Antibody Fv substitutions against a TusA-related sulfurtransferase

The target is a TusA-related sulfurtransferase from Bacillota, or possibly one domain of it: MTKQEFLKKIDTDKLNIGEYIIILDKLSDAPLVLGCVYDQGVWNVYETRERGGHFIIKKIDNEDEAFDYFYKIVLSQHNRLNN

The starting antibody Fv is: VH: QVQLQQSGPRLVRPSQTLSLTCAISGDSITNYDSTWSWIRQSPSRGLEWLGRTLYYYSFTNDYAVSVKSRITVNPDTSRNQFTLQLNSVTPEDTALYYCARSGVWKNGEGFDYWGQGTLVTVSS VL: QSALTQPASVSGSPGQSITISCTGTSSDVIFGDYVSWYQQHPDKAPKVLLYDASKRPSGVSSRFSGSKSGNTASLTISGLQAEDQADYHCSSDAGLSIYVFGGGTKLTVL

Structure prediction before any mutation:
């Protein structure tokens, strides 16, 4: 899916990711972020934790594949919170 | 060619800290595309991923839930190496310990280079 | 207990094909196409056979192939040879930078 399709799908599905927030517009230093950002020529799917740091989950060169993967990350977090 | 050379003691007493070192040649511990992991193998548990270090603007570490309270992985950029520290060991920590590289790219996820292995025995 | 289930052992005759399964306990244990397979001969480190469920590193025979459907991945070895007798391990990215291994499968070539 594209970035815009991802944003629409997240608004529709209302997944529960606890204290995490989704930031797509930049590589964020805020705590507890799930992000997907184009940086160094590639899409970086990452998280931050309470102490910061960019915990890279996966690098993906295609936007549609990156946001498909990122949606699975968000869904995985939702499933863990709901058992 | 990437090579991983392990060193460290093979016998550790219960309640002490297990400490192993992995020296990297042919790649850099600060390579944005590589992750650096510790993995152990025992008859009772098979292969078990313990943790990793990753450099992306700074070092970040991830640990397996089973050892998260006892493990530290320490990168050393000046020596191009990383260490495992596992605190408060018991005989259940007896295993063959490996260091390994993997990539963070979609097509580079596999552990493609492994150290030679270090059999660590935890016994009094 | 491993989060990835493999058969403890499989056997086959030279020239046959065999398949080793790797099944997660839920769909988030086998996450996307990030399944890898390793071959391990006695007293040696594991060697990657497949990554991204089905891709072969340079130098790995095309007799090794892989697939994934749902929470199950499969390694197929065609044209079995005596040197294929080894332990085989699967691994998966369980999301959020967590790696898990299967319990391993001992392949005997009879």
């Amino acid at each position: 899916m594209t970035k815009q399709e991802f944003l629409k799908k997240i608004d529709t599905d209302k997944l529960n990711i606890g204290e995490y927030i989704i930031i797509l517009d930049k590589l964020s230093d805020a705590p507890l972020v799930l992000g997907c950002v184009y940086d160094q020529g590639v899409w970086n799917v990452y998280e931050t934790r309470e102490r910061g740091g960019h915990f890279i989950i996966k690098k993906i060169d295609n936007e549609d594949e990156a946001f498909d993967y990122f949606y699975k990350i968000v869904l995985s977090q939702h499933n863990r919170l709901n058992n | 060619q990437v090579q991983l050379q392990q060193s460290g003691p093979r016998l550790v007493r219960p309640s002490q800290t297990l400490s192993l070192t992995c020296a990297i040649s042919g790649d850099s511990i600060t390579n944005y595309d590589s992750t650096w992991s510790w993995i152990r193998q025992s008859p009772s548990r098979g292969l078990e991923w313990l943790g990793r270090t990753l450099y992306y603007y700074s070092f970040t570490n991830d640990y397996a839930v089973s050892v998260k309270s006892r493990i530290t992985v320490n990168p050393d950029t000046s020596r191009n190496q990383f260490t495992l520290q596992l605190n408060s060991v018991t005989p259940e920590d007896t295993a063959l310990y490996y260091c390994a590289r993997s990539g963070v790219w979609k097509n580079g996820e596999g552990f493609d280079y492994w150290g030679q292995g270090t059999l660590v025995t935890v016994s009094s | 207990q491993s989060a990835l289930t493999q058969p403890a052992s499989v056997s086959g005759s030279p020239g046959q094909s065999i398949t080793i399964s790797c099944t997660g306990t839920s769909s988030d244990v086998i996450f996307g196409d990030y399944v890898s397979w390793y071959q391990q001969h006695p007293d040696k480190a594991p060697k990657v056979l497949l990554y991204d469920a089905s891709k072969r590193p340079s130098g790995v025979s095309s007799r090794f192939s892989g697939s994934k459907s749902g929470n199950t991945a499969s390694l197929t070895i065609s044209g079995l040879q005596a040197e294929d007798q080894a332990d085989y391990h699967c691994s998966s990215d369980a999301g959020l930078s967590i790696y898990v291994f299967g319990g391993g499968t001992k392949l005997t070539v009879l």

Numbering is sequential along each chain. Binder residues are marked heavy or light; all others belong to the target. Structures and binding effects alike, however plausible, are computed rather than measured.

The site centers on the target strand from Gly53 to Ile60. The heavy CDRs meet its Phe55, Ile56 and Lys59, while the light chain reaches helical residues Tyr69 and Arg80. Each mutant is built on, and compared with, the template, meaning the best design so far.

Heavy Thr60→Ile replaces a CDR-H2 residue resting against Gly53 and Phe55. The predicted interaction suffers badly. No reliable binding pose emerges, possibly because there is little room here for a larger side chain.

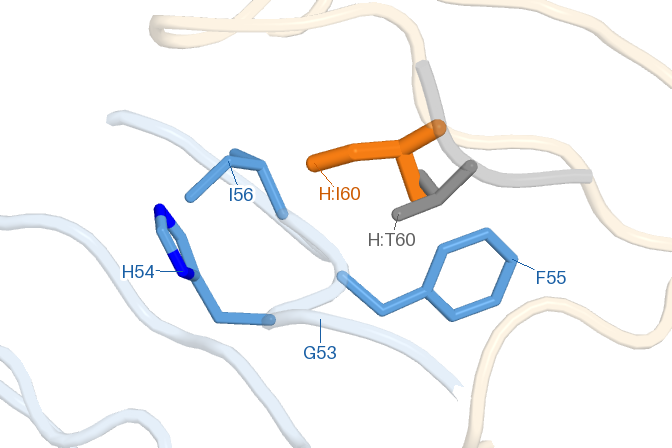
Heavy Thr60→Ile beside Gly53, Phe55 and Ile56, with the old side chain gray, the new one orange and target residues blue. The close-ups each come from a single predicted structure, whose polar contacts are dashed; the text follows the consensus of the predictions, so the two can differ.

In heavy Arg52→Met/heavy Val104→Lys/light Phe31→Ile, the original arginine hydrogen-bonds to the Ile56 backbone, the CDR-H3 valine lies against Ile56 and Lys59, and the phenylalanine has no lasting contact. The combination makes for a worse predicted binder. Its placement is uncertain. A lysine near Lys59 could be repelled, but the three effects cannot be separated.

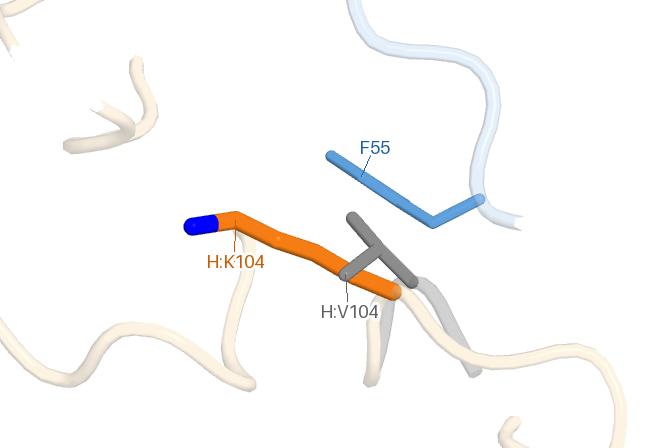
Heavy Val104→Lys near Phe55, with the template overlaid on the mutant's pose.

Heavy Tyr32→Arg/light Leu96→Val/light Ser97→Arg alters a tyrosine touching Gln40 and Lys59, a CDR-L3 leucine against Arg80, and a serine with no regular partner. Severe impairment is predicted. The complex does not settle, perhaps because two added arginines suit a lysine- and arginine-rich site poorly.

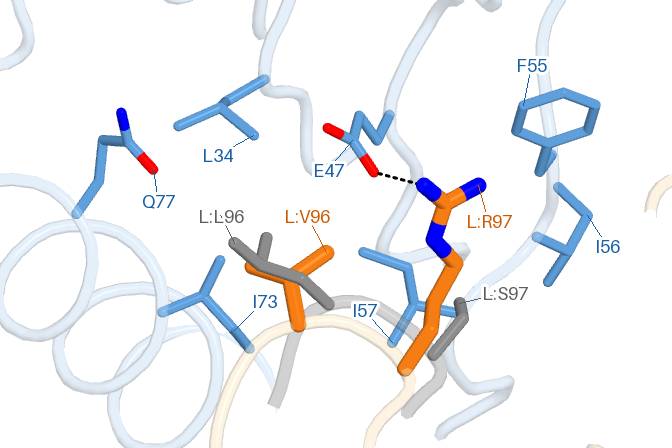
Light Leu96→Val/light Ser97→Arg among Glu47, Phe55, Ile73 and Gln77.

The binder is changed by heavy Thr60→Tyr, again at the contact with Gly53 and Phe55. What follows is a large predicted loss of binding. As with isoleucine, no dependable pose is found, which suggests crowding.

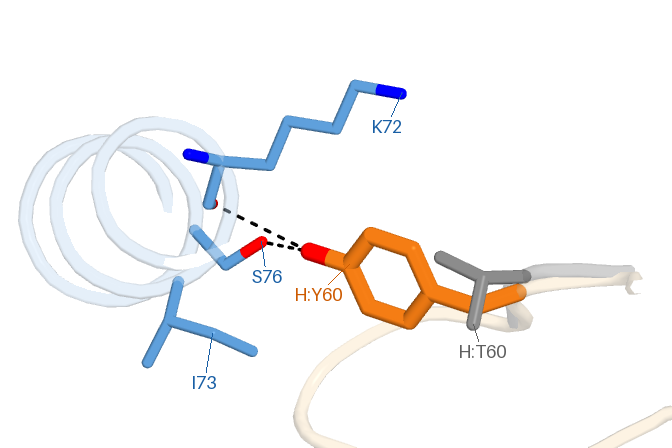
Heavy Thr60→Tyr near Lys72, Ile73 and Ser76, with the template overlaid on the mutant's pose.

Light Ala94→Val enlarges a CDR-L3 residue whose backbone hydrogen-bonds to Arg80. Following this substitution, the Fv is expected to bind about as strongly as before, and the template stays. Valine only grazes Arg80, so that particular bond seems to matter little.

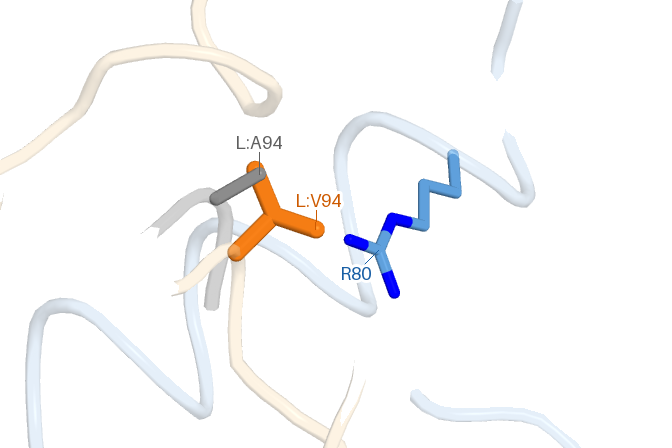
Light Ala94→Val beside Arg80.

Heavy Asp33→Ile/heavy Tyr56→Lys/light Gly95→Gln involves three loops. The aspartate forms a salt bridge with Lys59, the tyrosine hydrogen-bonds to Asp39 while covering Leu27, His54 and Ile56, and the glycine brushes Ile73 and Arg80. Grafting the set onto the template greatly loosens its modelled grip. No clear pose remains, and losing either heavy-chain side chain could be responsible.

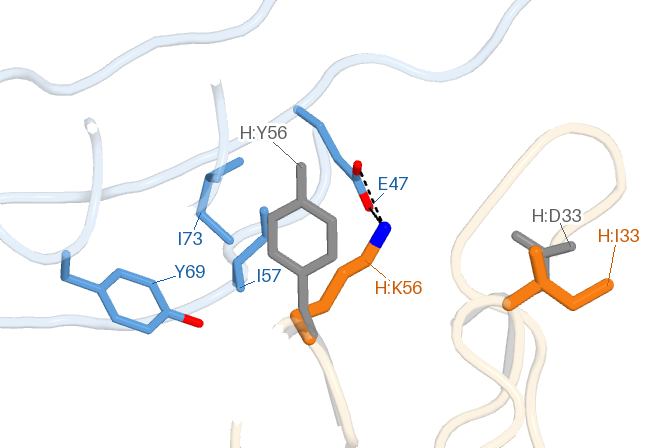
Heavy Asp33→Ile/heavy Tyr56→Lys near Glu47, Ile57, Tyr69 and Ile73, with the template overlaid on the mutant's pose.

Heavy Thr60→Gly/heavy Val104→Thr/light Tyr34→Glu replaces, respectively, the partners of Gly53 and Phe55, of Ile56 and Lys59, and of Lys58 and Tyr69. The computed interaction suffers greatly. The binding geometry is unresolved; removing nonpolar surface from three places at once may cost too much.

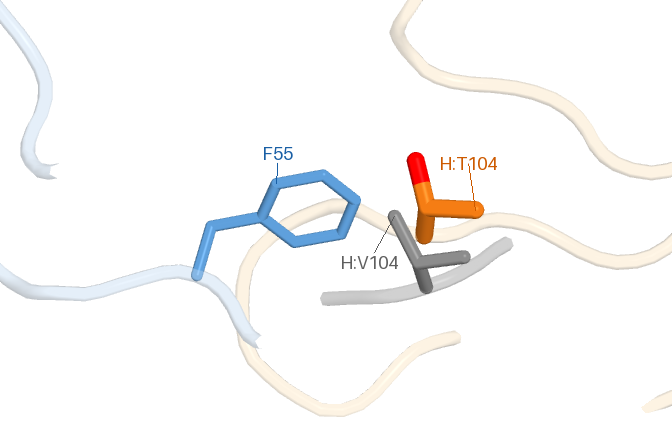
Heavy Val104→Thr near Phe55, with the template overlaid on the mutant's pose.

Heavy Tyr56→His changes only the CDR-H2 ring that spans Leu27, His54 and Ile56 and bonds to Asp39. This makes for a much worse predicted binder, with no trustworthy pose. Histidine is probably too short and polar to supply both the packing and the hydrogen bond.

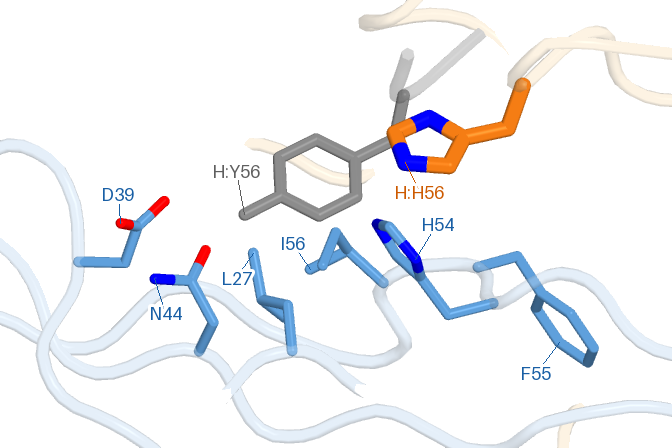
Heavy Tyr56→His among Leu27, Asp39, His54 and Ile56.

Heavy Tyr32→Thr shrinks a CDR-H1 residue that leans on Gln40 and bonds to Lys59 through its backbone. A large improvement is predicted, and this mutant becomes the template. Threonine keeps the backbone bond and adds a side-chain hydrogen bond to Lys59, so a short hydroxyl group probably fits better than a bulky ring. Elsewhere, light Leu96 trades packing against Arg80 for a backbone hydrogen bond to Glu47.

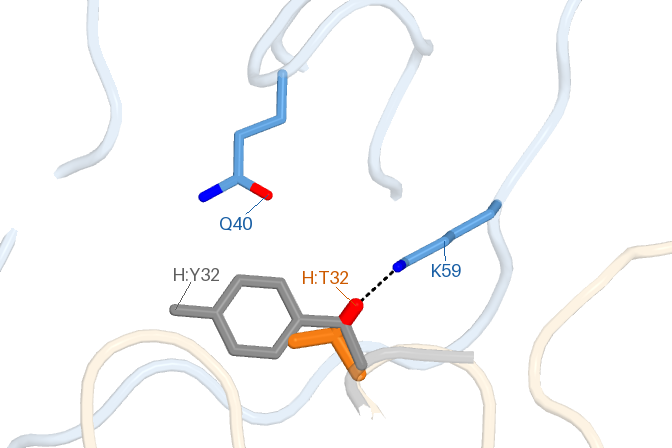
Heavy Tyr32→Thr beside Gln40 and Lys59.

The new template is changed by light Tyr34→Glu, at a CDR-L1 ring now resting on Tyr69. What follows is a predicted enhancement, and the substitution is kept. The glutamate and light Asp93 both gain salt bridges to Lys58. This charge pairing apparently outweighs the contacts lost, including the bridge from heavy Lys106 to Glu65. The earlier triple mutant containing this substitution is thus a poor guide to its individual effect.

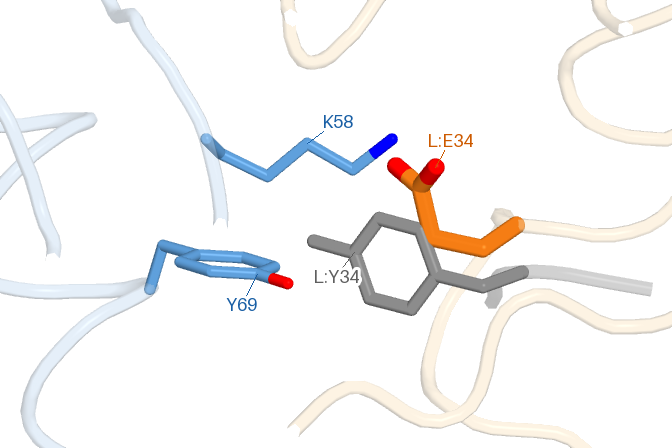
Light Tyr34→Glu beside Lys58 and Tyr69.

Heavy Lys106→Ile alters a CDR-H3 residue that pairs backbone to backbone with Lys59 and touches Ile60 and Tyr69. Afterward, predicted binding is about as strong as before, and the substitution is not kept. Isoleucine preserves these contacts, although light Asp93 loses its bridge to Lys58. The position seems to need its backbone and aliphatic surface more than its charge.

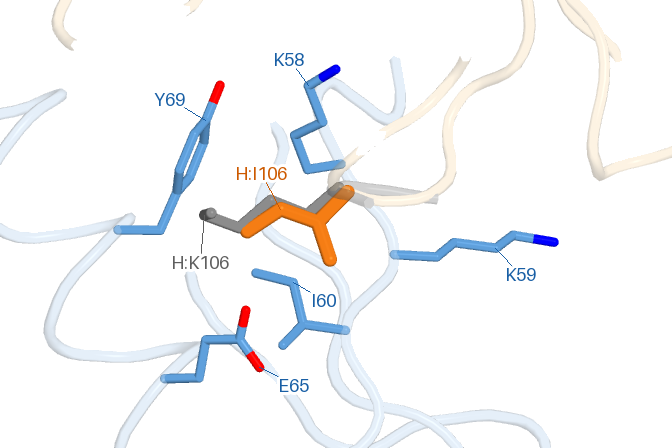
Heavy Lys106→Ile beside Lys59, Ile60, Glu65 and Tyr69.

In heavy Tyr56→Val/light Phe31→Ile/light Gly32→Ile, the outgoing tyrosine bonds to Asp39 and Asn44 and touches Gln40, Ile56 and Lys59. The phenylalanine now lies against Tyr69, Lys72 and Ile73, and the glycine skims Lys72. Grafting these substitutions onto the template sharply loosens its predicted grip. No convincing pose results, plausibly because two engaged aromatic rings disappear together.

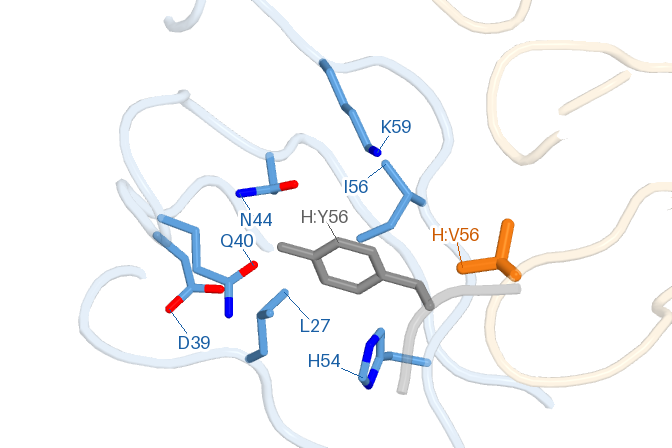
Heavy Tyr56→Val among Asp39, Gln40, Asn44, Ile56 and Lys59.

Heavy Thr60→Ala/heavy Gly108→Ala/light Gly32→Ile replaces the threonine against Gly53, His54 and Phe55, a CDR-H3 glycine without stable contacts, and the glycine skimming Lys72. The modelled interaction benefits, and all three enter the template. Heavy Ala60 touches only Phe55, and the other two have no consistent target partner. Light Glu34 switches its bridge from Lys58 to Lys72, while heavy Asp62 and heavy Lys68 approach the like charges of Glu47 and Arg49. Alanine fits the idea of a cramped position, but the contacts do not explain the gain or single out its source.

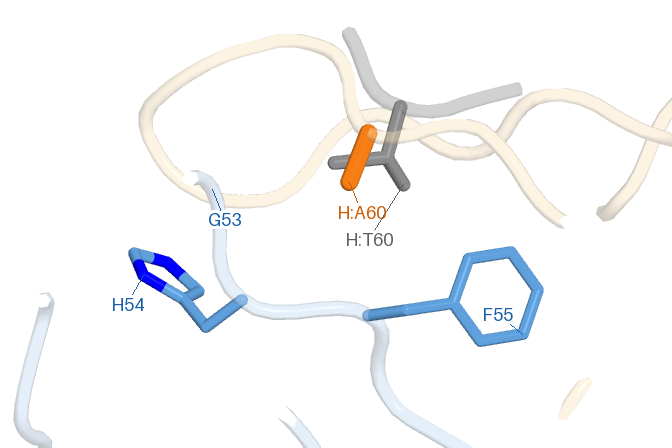
Heavy Thr60→Ala beside Gly53, His54 and Phe55.

Heavy Val104→Glu puts a charge where valine nestles against Ile56 and Lys59 and pairs with the latter's backbone. It makes for a far worse predicted binder that cannot be placed reliably. Burying a carboxylate against Ile56 is probably costly, even near a lysine. The earlier mutants carrying lysine or threonine here also fit a nonpolar preference.

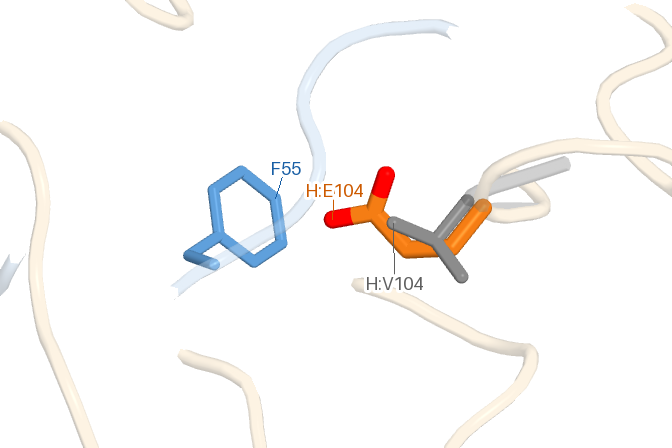
Heavy Val104→Glu near Phe55, with the template overlaid on the mutant's pose.

Heavy Tyr56→Lys, this time alone, removes a ring that bonds to Asp39 and contacts Leu27, Gln40, His54, Ile56 and Lys59. The prediction is a major impairment, without a well-defined complex. Lysine could in principle pair with Asp39, but presumably cannot replace the ring's broad, flat surface.

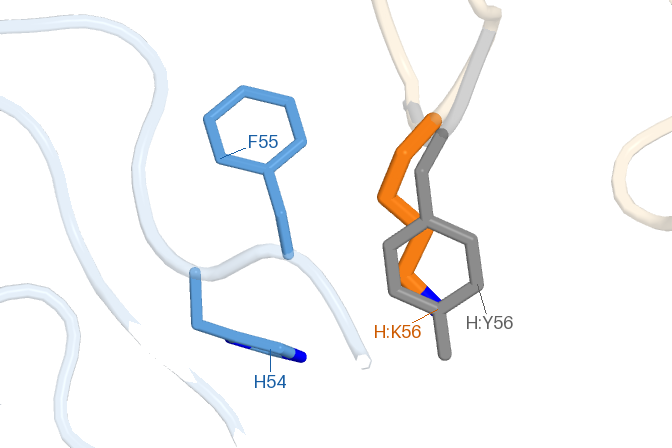
Heavy Tyr56→Lys near His54 and Phe55, with the template overlaid on the mutant's pose.

The binder is changed by heavy Arg52→His, at a CDR-H2 residue now lying against Phe55. Essentially no net effect on binding is predicted, so arginine stays. Histidine also meets Phe55, suggesting that packing matters more here than positive charge.

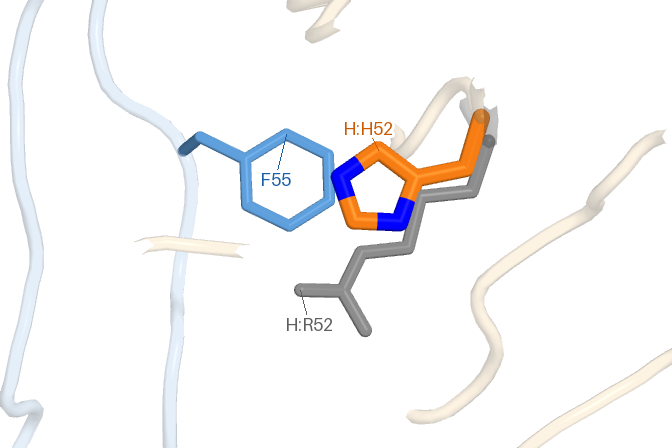
Heavy Arg52→His beside Phe55.

Heavy Tyr57→Arg/light Ile30→Glu/light Ala53→Val replaces a tyrosine that touches Leu27 and His54 and hydrogen-bonds to Asp39 and Gln40, plus two residues without persistent contacts. Following these substitutions, the Fv is expected to bind more weakly. The arginine retains Leu27 and forms a salt bridge with Asp39, the glutamate bonds to Asn79, and the valine stays unengaged. However, heavy Tyr56 loses its hold on Leu27 and His54, which may cost more than the new polar contacts return.

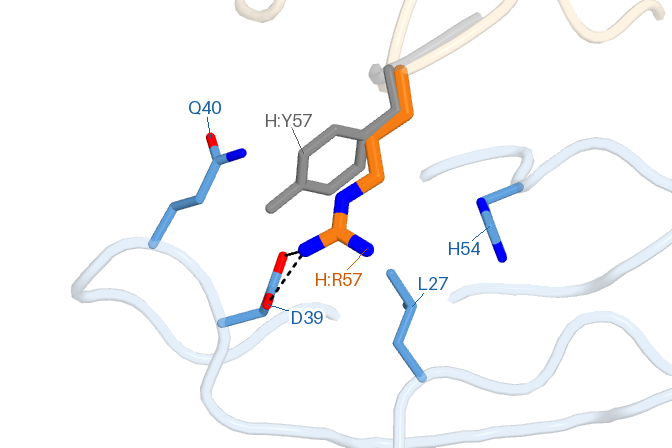
Heavy Tyr57→Arg among Leu27, Asp39, Gln40 and His54.

The best design overall carries heavy Tyr32→Thr/heavy Thr60→Ala/heavy Gly108→Ala/light Gly32→Ile/light Tyr34→Glu. Its interface is modelled with confidence, and it is predicted to bind far better than the start: VH: QVQLQQSGPRLVRPSQTLSLTCAISGDSITNTDSTWSWIRQSPSRGLEWLGRTLYYYSFANDYAVSVKSRITVNPDTSRNQFTLQLNSVTPEDTALYYCARSGVWKNAEGFDYWGQGTLVTVSS VL: QSALTQPASVSGSPGQSITISCTGTSSDVIFIDEVSWYQQHPDKAPKVLLYDASKRPSGVSSRFSGSKSGNTASLTISGLQAEDQADYHCSSDAGLSIYVFGGGTKLTVL

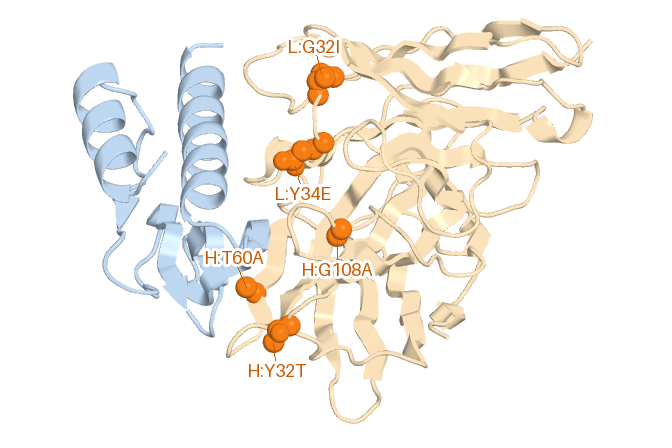
The whole final complex, with the target pale blue, the binder pale orange and side chains that differ from the start as orange spheres.

The predictions favor a binder that surrounds Lys59, with a short hydrogen-bonding side chain at heavy 32, an aspartate at heavy 33, and backbone pairing from heavy 104 and heavy 106. They favor a compact nonpolar side chain at heavy 104, a small one such as alanine at heavy 60, and tyrosine at heavy 56, and probably heavy 57, to combine packing with bonds to Asp39. An acid at light 34 suits Lys58 or Lys72, while light Phe31 and light Leu96 cover the helical surface around Ile73. Heavy 52, heavy 106 and light 94 tolerate some variation. The predictions argue against bulk at heavy 60, charge at heavy 104, and giving up the heavy Tyr56 ring for a possible salt bridge.